Side-chain replacements in a nanobody against Arthrospira DNA primase

The target is DNA primase from Arthrospira, in this sequence: MKISPEFAARLARLKSQEKIRVLVFLQVPPSNHQRSPRLSPEQRKAEMVATQKAAESSLNQIKPILSQYNGKLLAPSPSLLGTIPVEITVAGVYVLSQSNAVKSIIEDQDIN

The starting nanobody, numbered sequentially rather than by an antibody scheme, is: EVQLVESGGGLVQAGGSLRLSCVASGINYNLLVMAWYRQPPGNERDWVATIFDSSTYYADSVKGRFTVSRDNAKNTLYLQMNSLEPEDTATYYCWDKVTDIWGQGTLVTVSS

Folding the sequences together gives this model.
């Protein structure tokens, strides 16, 4: 499940048009390389660039969902960890959770 | 377009049980998250229960007495209501939280 049980319980009580801030973890391919200090600085940079490129591709795949559900990007591009903060309707969160471009979704702000 | 039709409402004595049905019809397969709401006479609609995937969520006032379930083969949402109280008297609506489509409602009256 791409949404934690606690976040899902909160969403269940909200109306579909309410806006909520979330952090979307975009799908990116896992690295082929072993995690090793033997990677050169150039190889590490190449891996980070490839990860960021893959995250940009996944972001482009969810943009129609953002447009349809009044979604707004809260950052200009994905982080190096493949995350993007978004403000979107509750209905949009559920639809994002079904996208193959999305790994997981967490609430961006503490409810309490 | 999805149409939602509730049925199973009626008059029941306090302590009794009733099972509501909500049949989804039309051209759709996006019954991702469904909910039951109720509107007591002269009041606003109140959230009762939500089903998302296989997870269920309940308002505190119905927890332990009501059970929401779904039969995807029949495109039907159910609400099993046990230990009914006069305060449960309301028009019950099913709701598709993604499309924001409501059923027409079915009246439940609980007599003392």

Every structure and binding change described here is a computational prediction, not an experimental observation.

Round 1 puts leucine in place of Asp53, in the binder's CDR2. The variant shows reduced predicted binding to the target. Asp53 has no steady contact with the target, and the model cannot place the variant with confidence, so the contacts do not explain the loss. One possibility is that this spot suits a charged side chain better than a greasy one. The starting design remains the template, the best design so far, on which the next round builds.

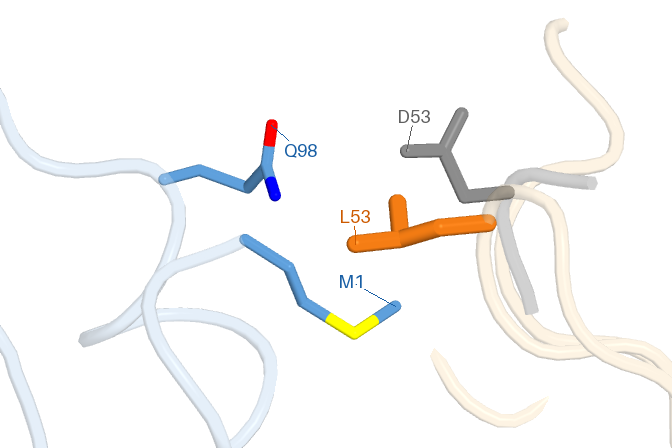
Leucine (orange) in place of Asp53 (gray), overlaid on the earlier pose, with target Met1 and Gln98 (blue). These views use one predicted model apiece and draw its polar contacts as dashes; some don't hold up in repeat predictions, and the text doesn't count them.

Round 2 tries methionine in place of Lys97, in CDR3, and by the model's estimate this is likely a setback. Lys97 hydrogen-bonds to the backbone of target Leu11, Ala12 and Leu14, where a helix gives way to a loop. Methionine has a similar reach but no amino group to offer backbone carbonyls, which probably explains the loss, although its own position is uncertain. Lysine stays.

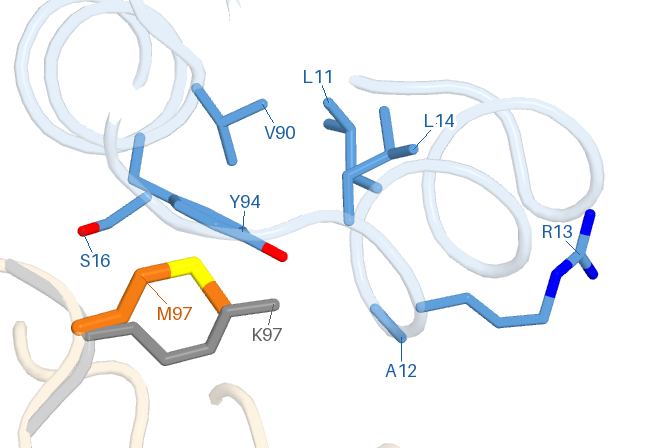
Methionine in place of Lys97, overlaid on the earlier pose, near target Leu11, Ala12 and Leu14.

In round 3, arginine in place of Val98, also in CDR3, weakens predicted binding. The valine lightly brushes target Tyr69, Ala91, Tyr94 and Val95, a largely nonpolar helical surface. The variant has no reliable pose, but a long, charged side chain seems a poor match for such neighbors. The template is unchanged.

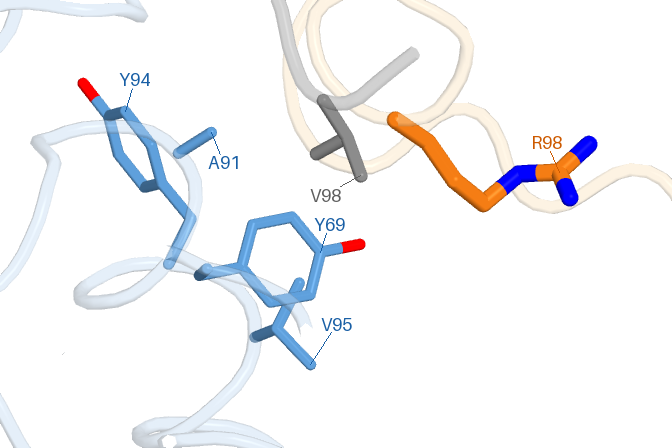
Arginine in place of Val98, overlaid on the earlier pose, with target Tyr69, Ala91, Tyr94 and Val95.

When you put glutamate in place of Asp53 in round 4, predicted affinity for the target rises. Where aspartate makes no lasting contact, glutamate just reaches target Met1 and Gln98. It keeps the negative charge and adds a methylene group, so the extra reach is a plausible source of the gain. The Glu53 design becomes the template.

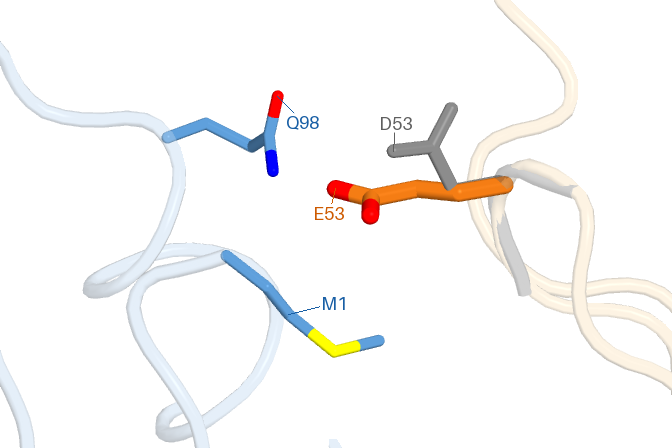
Glutamate in place of Asp53, with target Met1 and Gln98.

Round 5 combines glutamine in place of Leu32, in CDR1, with alanine in place of Val98. According to the model, the pair appears to compromise binding severely. In the template, Leu32 rests against target Tyr94 and Gln98, and Val98 against target Tyr69 and Val95. No dependable complex emerges. Making one side chain polar and shortening the other may strip nonpolar contact from this patch, though their shares cannot be separated. Neither is kept.

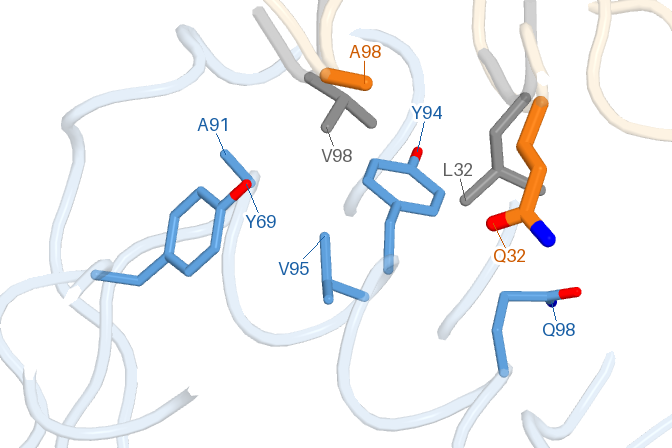
Glutamine and alanine in place of Leu32 and Val98, overlaid on the earlier pose, near target Tyr69, Tyr94, Val95 and Gln98.

Round 6 evaluates tyrosine in place of Thr50 and methionine in place of Tyr57, both in CDR2, and the result is predicted to be a much looser binder than the template. Thr50 touches target Ala12 and hydrogen-bonds to its backbone, while Tyr57 lies across target Ala8, Ala9 and Ala12. The new contacts are unresolved. A bulky ring at 50 could crowd the helix, and a flexible chain at 57 could cover it less well. Both are dropped.

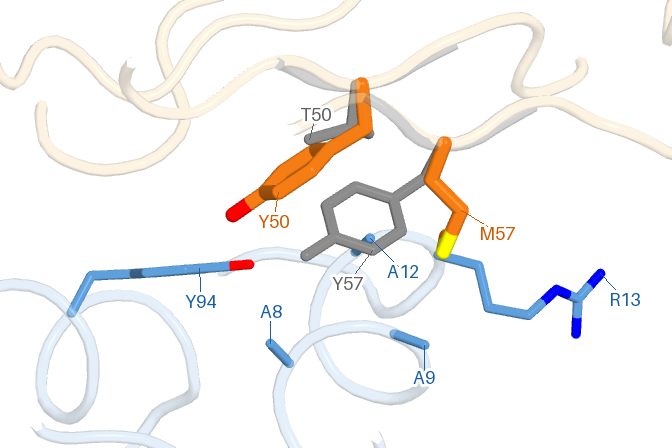
Tyrosine and methionine in place of Thr50 and Tyr57, overlaid on the earlier pose, near target Ala8, Ala9 and Ala12.

Round 7 puts proline in place of Lys97. This variant shows greatly reduced binding in the model, with no settled pose. In the current template, the lysine leans on target Tyr94 as well as bonding to the backbone of target Leu11, Ala12 and Leu14. Proline cannot donate those hydrogen bonds, and its ring may also distort CDR3. Lys97 is retained.

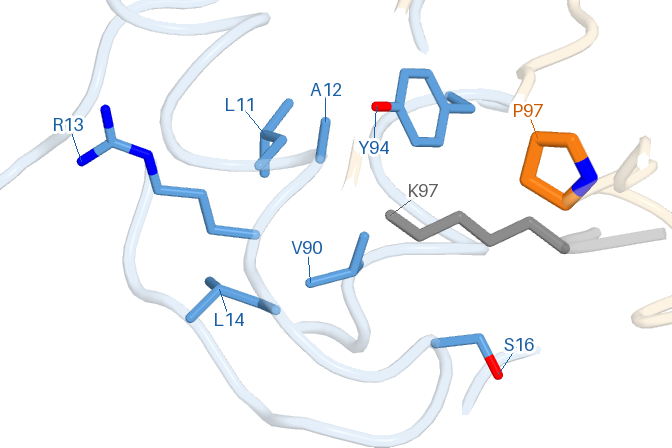
Proline in place of Lys97, near target Leu11, Ala12, Leu14 and Tyr94.

In round 8, isoleucine in place of Val33, in CDR1, together with glutamate in place of Tyr57 is likely a major setback for predicted binding. Val33 sits against target Tyr94, and Tyr57 covers target Ala8, Ala9 and Ala12. The variant cannot be placed reliably. Isoleucine may be too large for its space, and the alanines offer nothing to a carboxylate, but either replacement could be responsible. The template stands.

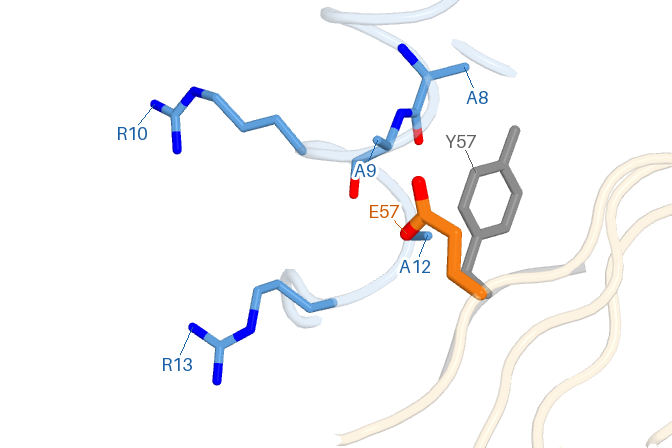
Glutamate in place of Tyr57, overlaid on the earlier pose, near target Ala8, Ala9 and Ala12.

In round 9, arginine in place of Tyr57 weakens computed binding. The tyrosine ring gives the methyl groups of target Ala8, Ala9 and Ala12 a broad, flat partner. Where arginine would lie is unclear, but its flexibility and charge presumably suit that surface less well. It is not carried forward.

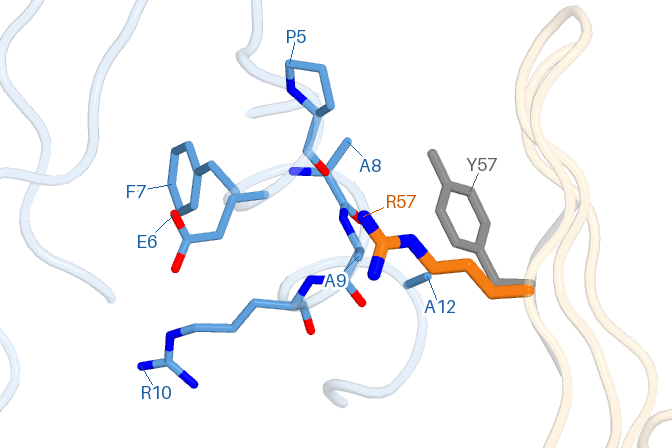
Arginine in place of Tyr57, overlaid on the earlier pose, near target Ala8, Ala9, Arg10 and Ala12.

When you put phenylalanine in place of Leu32 and arginine in place of Tyr57 in round 10, predicted affinity falls steeply. The arginine alone costs less on the same template, which suggests that phenylalanine adds a penalty. Its rigid ring may not fit where leucine meets target Tyr94 and Gln98, though there is no trustworthy pose to confirm this. Both replacements are discarded.

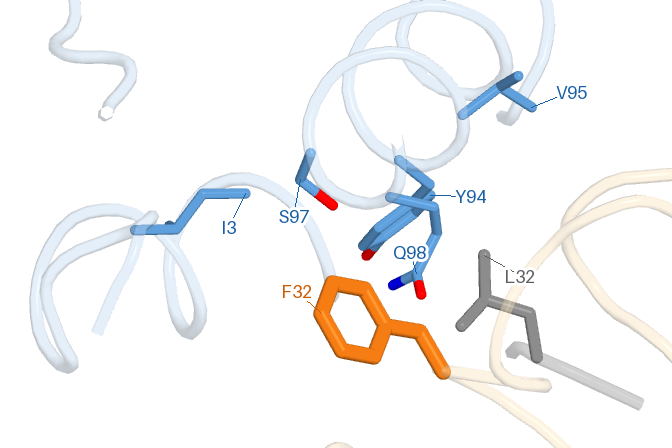
Phenylalanine in place of Leu32, near target Tyr94, Val95 and Gln98.

Round 11 tests leucine in place of Phe52, in CDR2. By the prediction, it appears to compromise binding heavily. Phe52 presses against target Tyr94, while the leucine variant finds no convincing placement. Since leucine is also hydrophobic, the size or flat aromatic face of phenylalanine is probably what matters. The template keeps Phe52.

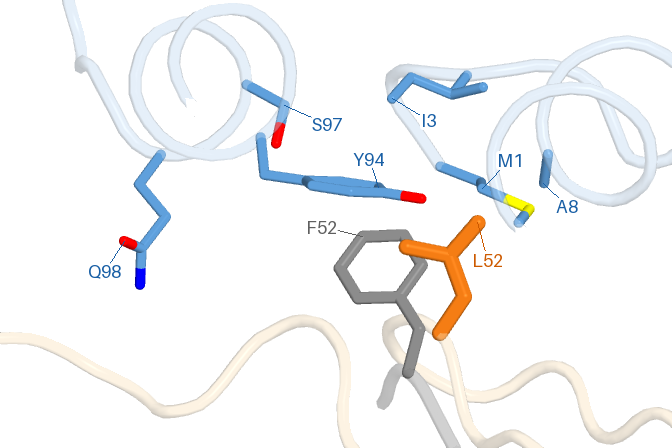
Leucine in place of Phe52, near target Ile3, Tyr94 and Gln98.

Round 12 evaluates proline in place of Leu31, in CDR1, and phenylalanine in place of Tyr57, and the result is predicted to be a tighter binder than the template. Position 31 makes no steady target contact before or after, and Phe57 covers target Ala8, Ala9 and Ala12 just as tyrosine does. Elsewhere, binder Lys97 gains contact with target Ser16, while binder Val98 loses target Val95. Proline might stiffen the loop, or a ring without a hydroxyl might better suit the alanines, but the contacts do not single out a cause. Both replacements enter the template.

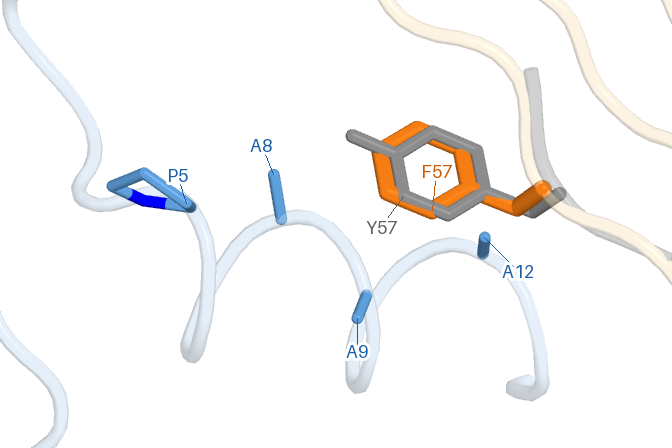
Phenylalanine in place of Tyr57, with target Pro5, Ala8, Ala9 and Ala12.

Round 13 puts isoleucine in place of Val33 and leucine in place of Phe52. The variant shows sharply reduced predicted binding. Both original residues touch target Tyr94, and the model leaves their successors' contacts undetermined. Losing the ring at 52 is already very costly in round 11 and could be enough here, so little can be concluded about isoleucine. Neither is adopted.

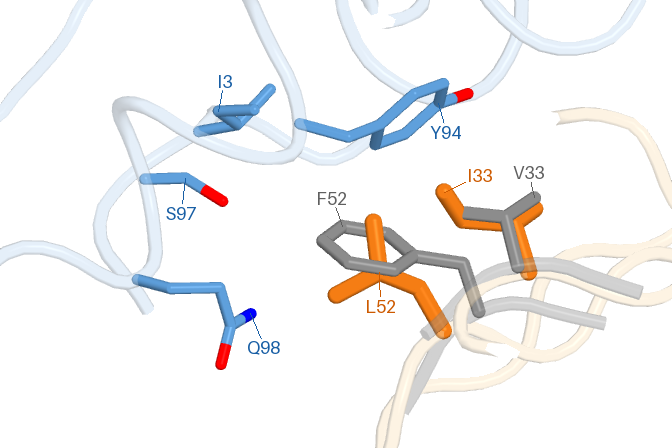
Isoleucine and leucine in place of Val33 and Phe52, with target Ile3, Tyr94, Ser97 and Gln98.

In round 14, arginine in place of Lys97 with alanine in place of Val98 is likely, on the computed evidence, a large setback. Lys97 now adds a hydrogen bond from its own backbone to target Ser16 to its bonds with target Leu11, Ala12 and Leu14, and Val98 touches target Tyr69. The variant's pose is uncertain. Arginine preserves the charge, but its broad tip may not fit where lysine's does, and alanine may fall short of the tyrosine. The template is left as it is.

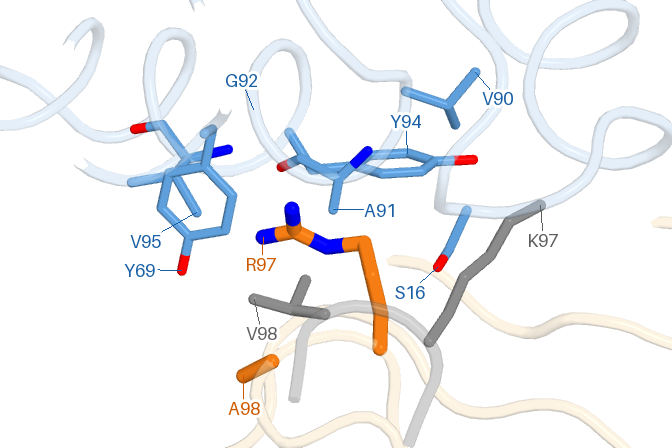
Arginine and alanine in place of Lys97 and Val98, overlaid on the earlier pose, near target Ser16, Tyr69 and Tyr94.

In round 15, leucine in place of Phe52 with asparagine in place of Asp100, in CDR3, greatly weakens modelled binding. Phe52 meets target Tyr94, whereas Asp100 only grazes target Ser16, and no clear arrangement emerges for the variant. The missing aromatic ring is again a sufficient explanation, leaving the effect of removing the charge at 100 unknown. Both are set aside.

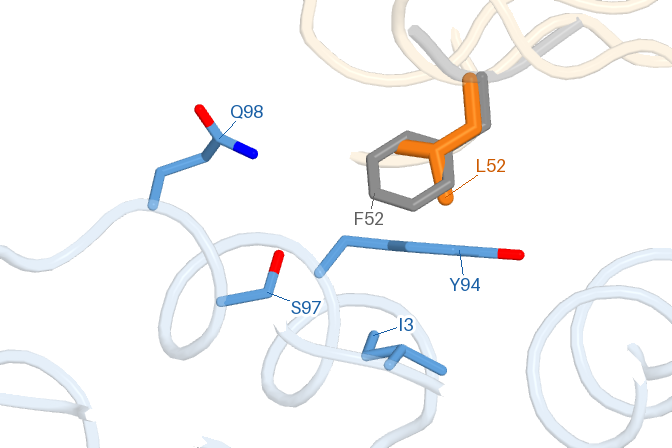
Leucine in place of Phe52, with target Ile3, Tyr94, Ser97 and Gln98.

When you put methionine in place of Leu32 and serine in place of Thr50 in round 16, predicted affinity falls. Met32 keeps leucine's contacts with target Tyr94 and Gln98 and adds target Val95. Ser50, lacking threonine's methyl group, only skims target Ala12, and the binder's framework Trp47 no longer nestles against that alanine. Binder Val98 also trades target Tyr69 for Tyr94. A looser fit around Ala12 may outweigh anything methionine adds, though neither replacement is tested alone. Leu32 and Thr50 stay.

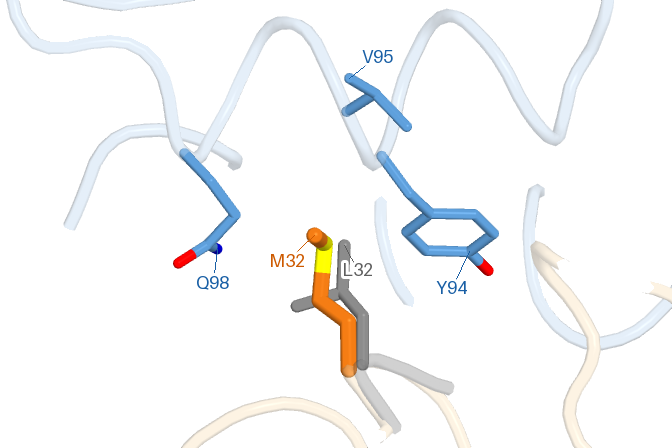
Methionine in place of Leu32, with target Tyr94, Val95 and Gln98.

Round 17 pairs threonine in place of Asn28, in CDR1, with tyrosine in place of Phe57. According to the model, this appears to compromise binding badly and leaves the pose in doubt. Asn28 has no stable target contact, and tyrosine covers the same target alanines as Phe57 in earlier templates, so the contacts do not account for so large a loss. An effect on the shape of CDR1 is conceivable. The pair is not kept.

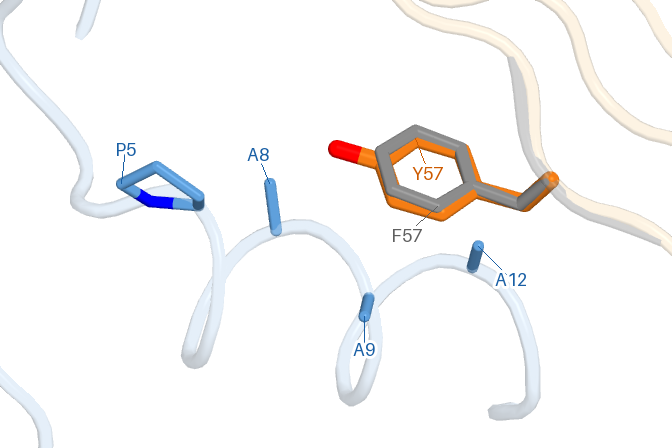
Tyrosine in place of Phe57, overlaid on the earlier pose, with target Pro5, Ala8, Ala9 and Ala12.

Round 18 evaluates methionine in place of Val33, and the result is expected to be a far looser binder than the template. The compact valine fits against target Tyr94, which binder Leu32 and Phe52 also touch. The variant cannot be positioned with confidence, but a longer side chain plausibly overcrowds this cluster. Valine remains.

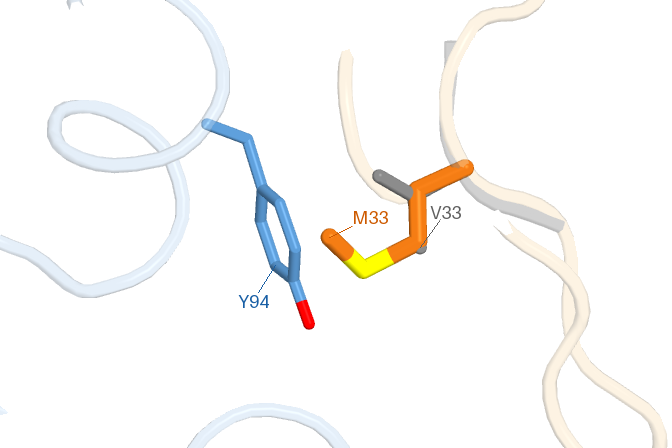
Methionine in place of Val33, overlaid on the earlier pose, with target Tyr94.

Round 19 puts threonine in place of Trp95, in CDR3. The variant shows greatly improved predicted binding. The tryptophan rests on target Ser16, while threonine has no lasting contact with the target. Binder Val98 regains target Val95, and binder Lys97 stops leaning on target Ser16 and Tyr94 but keeps its hydrogen bonds. These shifts do not readily explain so large a gain; perhaps removing a bulky ring lets CDR3 settle more favorably. Thr95 joins the template.

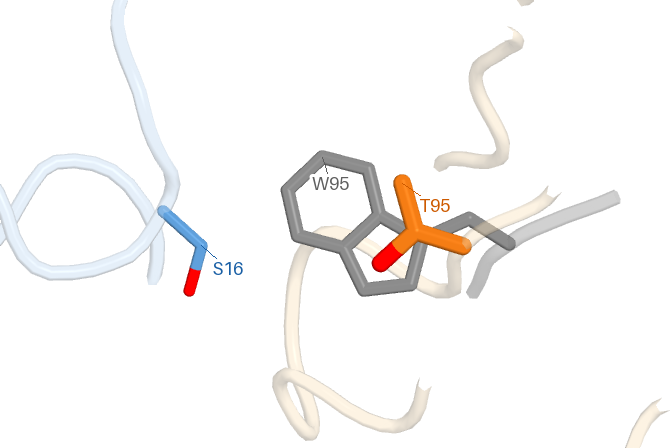
Threonine in place of Trp95, with target Ser16.

The best design overall carries Pro31, Glu53, Phe57 and Thr95. It is predicted to bind far better than the starting nanobody, and its interface is modelled with confidence. Its sequence is: EVQLVESGGGLVQAGGSLRLSCVASGINYNPLVMAWYRQPPGNERDWVATIFESSTFYADSVKGRFTVSRDNAKNTLYLQMNSLEPEDTATYYCTDKVTDIWGQGTLVTVSS

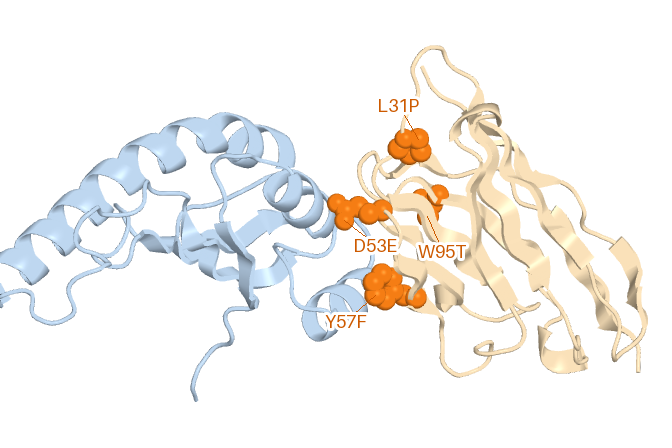
The whole final complex, with the target pale blue, the binder pale orange and the side chains that differ from the start as orange spheres.

The predictions favor a binder that grips two patches of this target. The first is the target helix bearing Ala8, Ala9 and Ala12, with the loop after it. Here the preferred binder has an aromatic ring at 57, phenylalanine in the best design, and Thr50 and the untested Trp47 both touch target Ala12 and hydrogen-bond to its backbone. Lysine at 97 bonds to the target backbone where the helix ends, and every variant lacking it fares worse. Binder Asp100 rests against target Ser16 and Gln17.

The second patch centers on target Tyr94. It favors closely fitted nonpolar side chains on the binder: leucine at 32, compact valine at 33, phenylalanine at 52, and valine at 98 against neighboring target Tyr69 and Val95. At its edge, glutamate is preferred at 53, where it hydrogen-bonds to target Gln98 in the best design.

The predictions argue against arginine at binder positions 57 or 98, leucine at 52 or 53, and methionine at 33. They also favor small threonine over tryptophan at 95, even though the tryptophan touches the target and the threonine does not, so a side chain's contacts alone are not reason enough to keep it.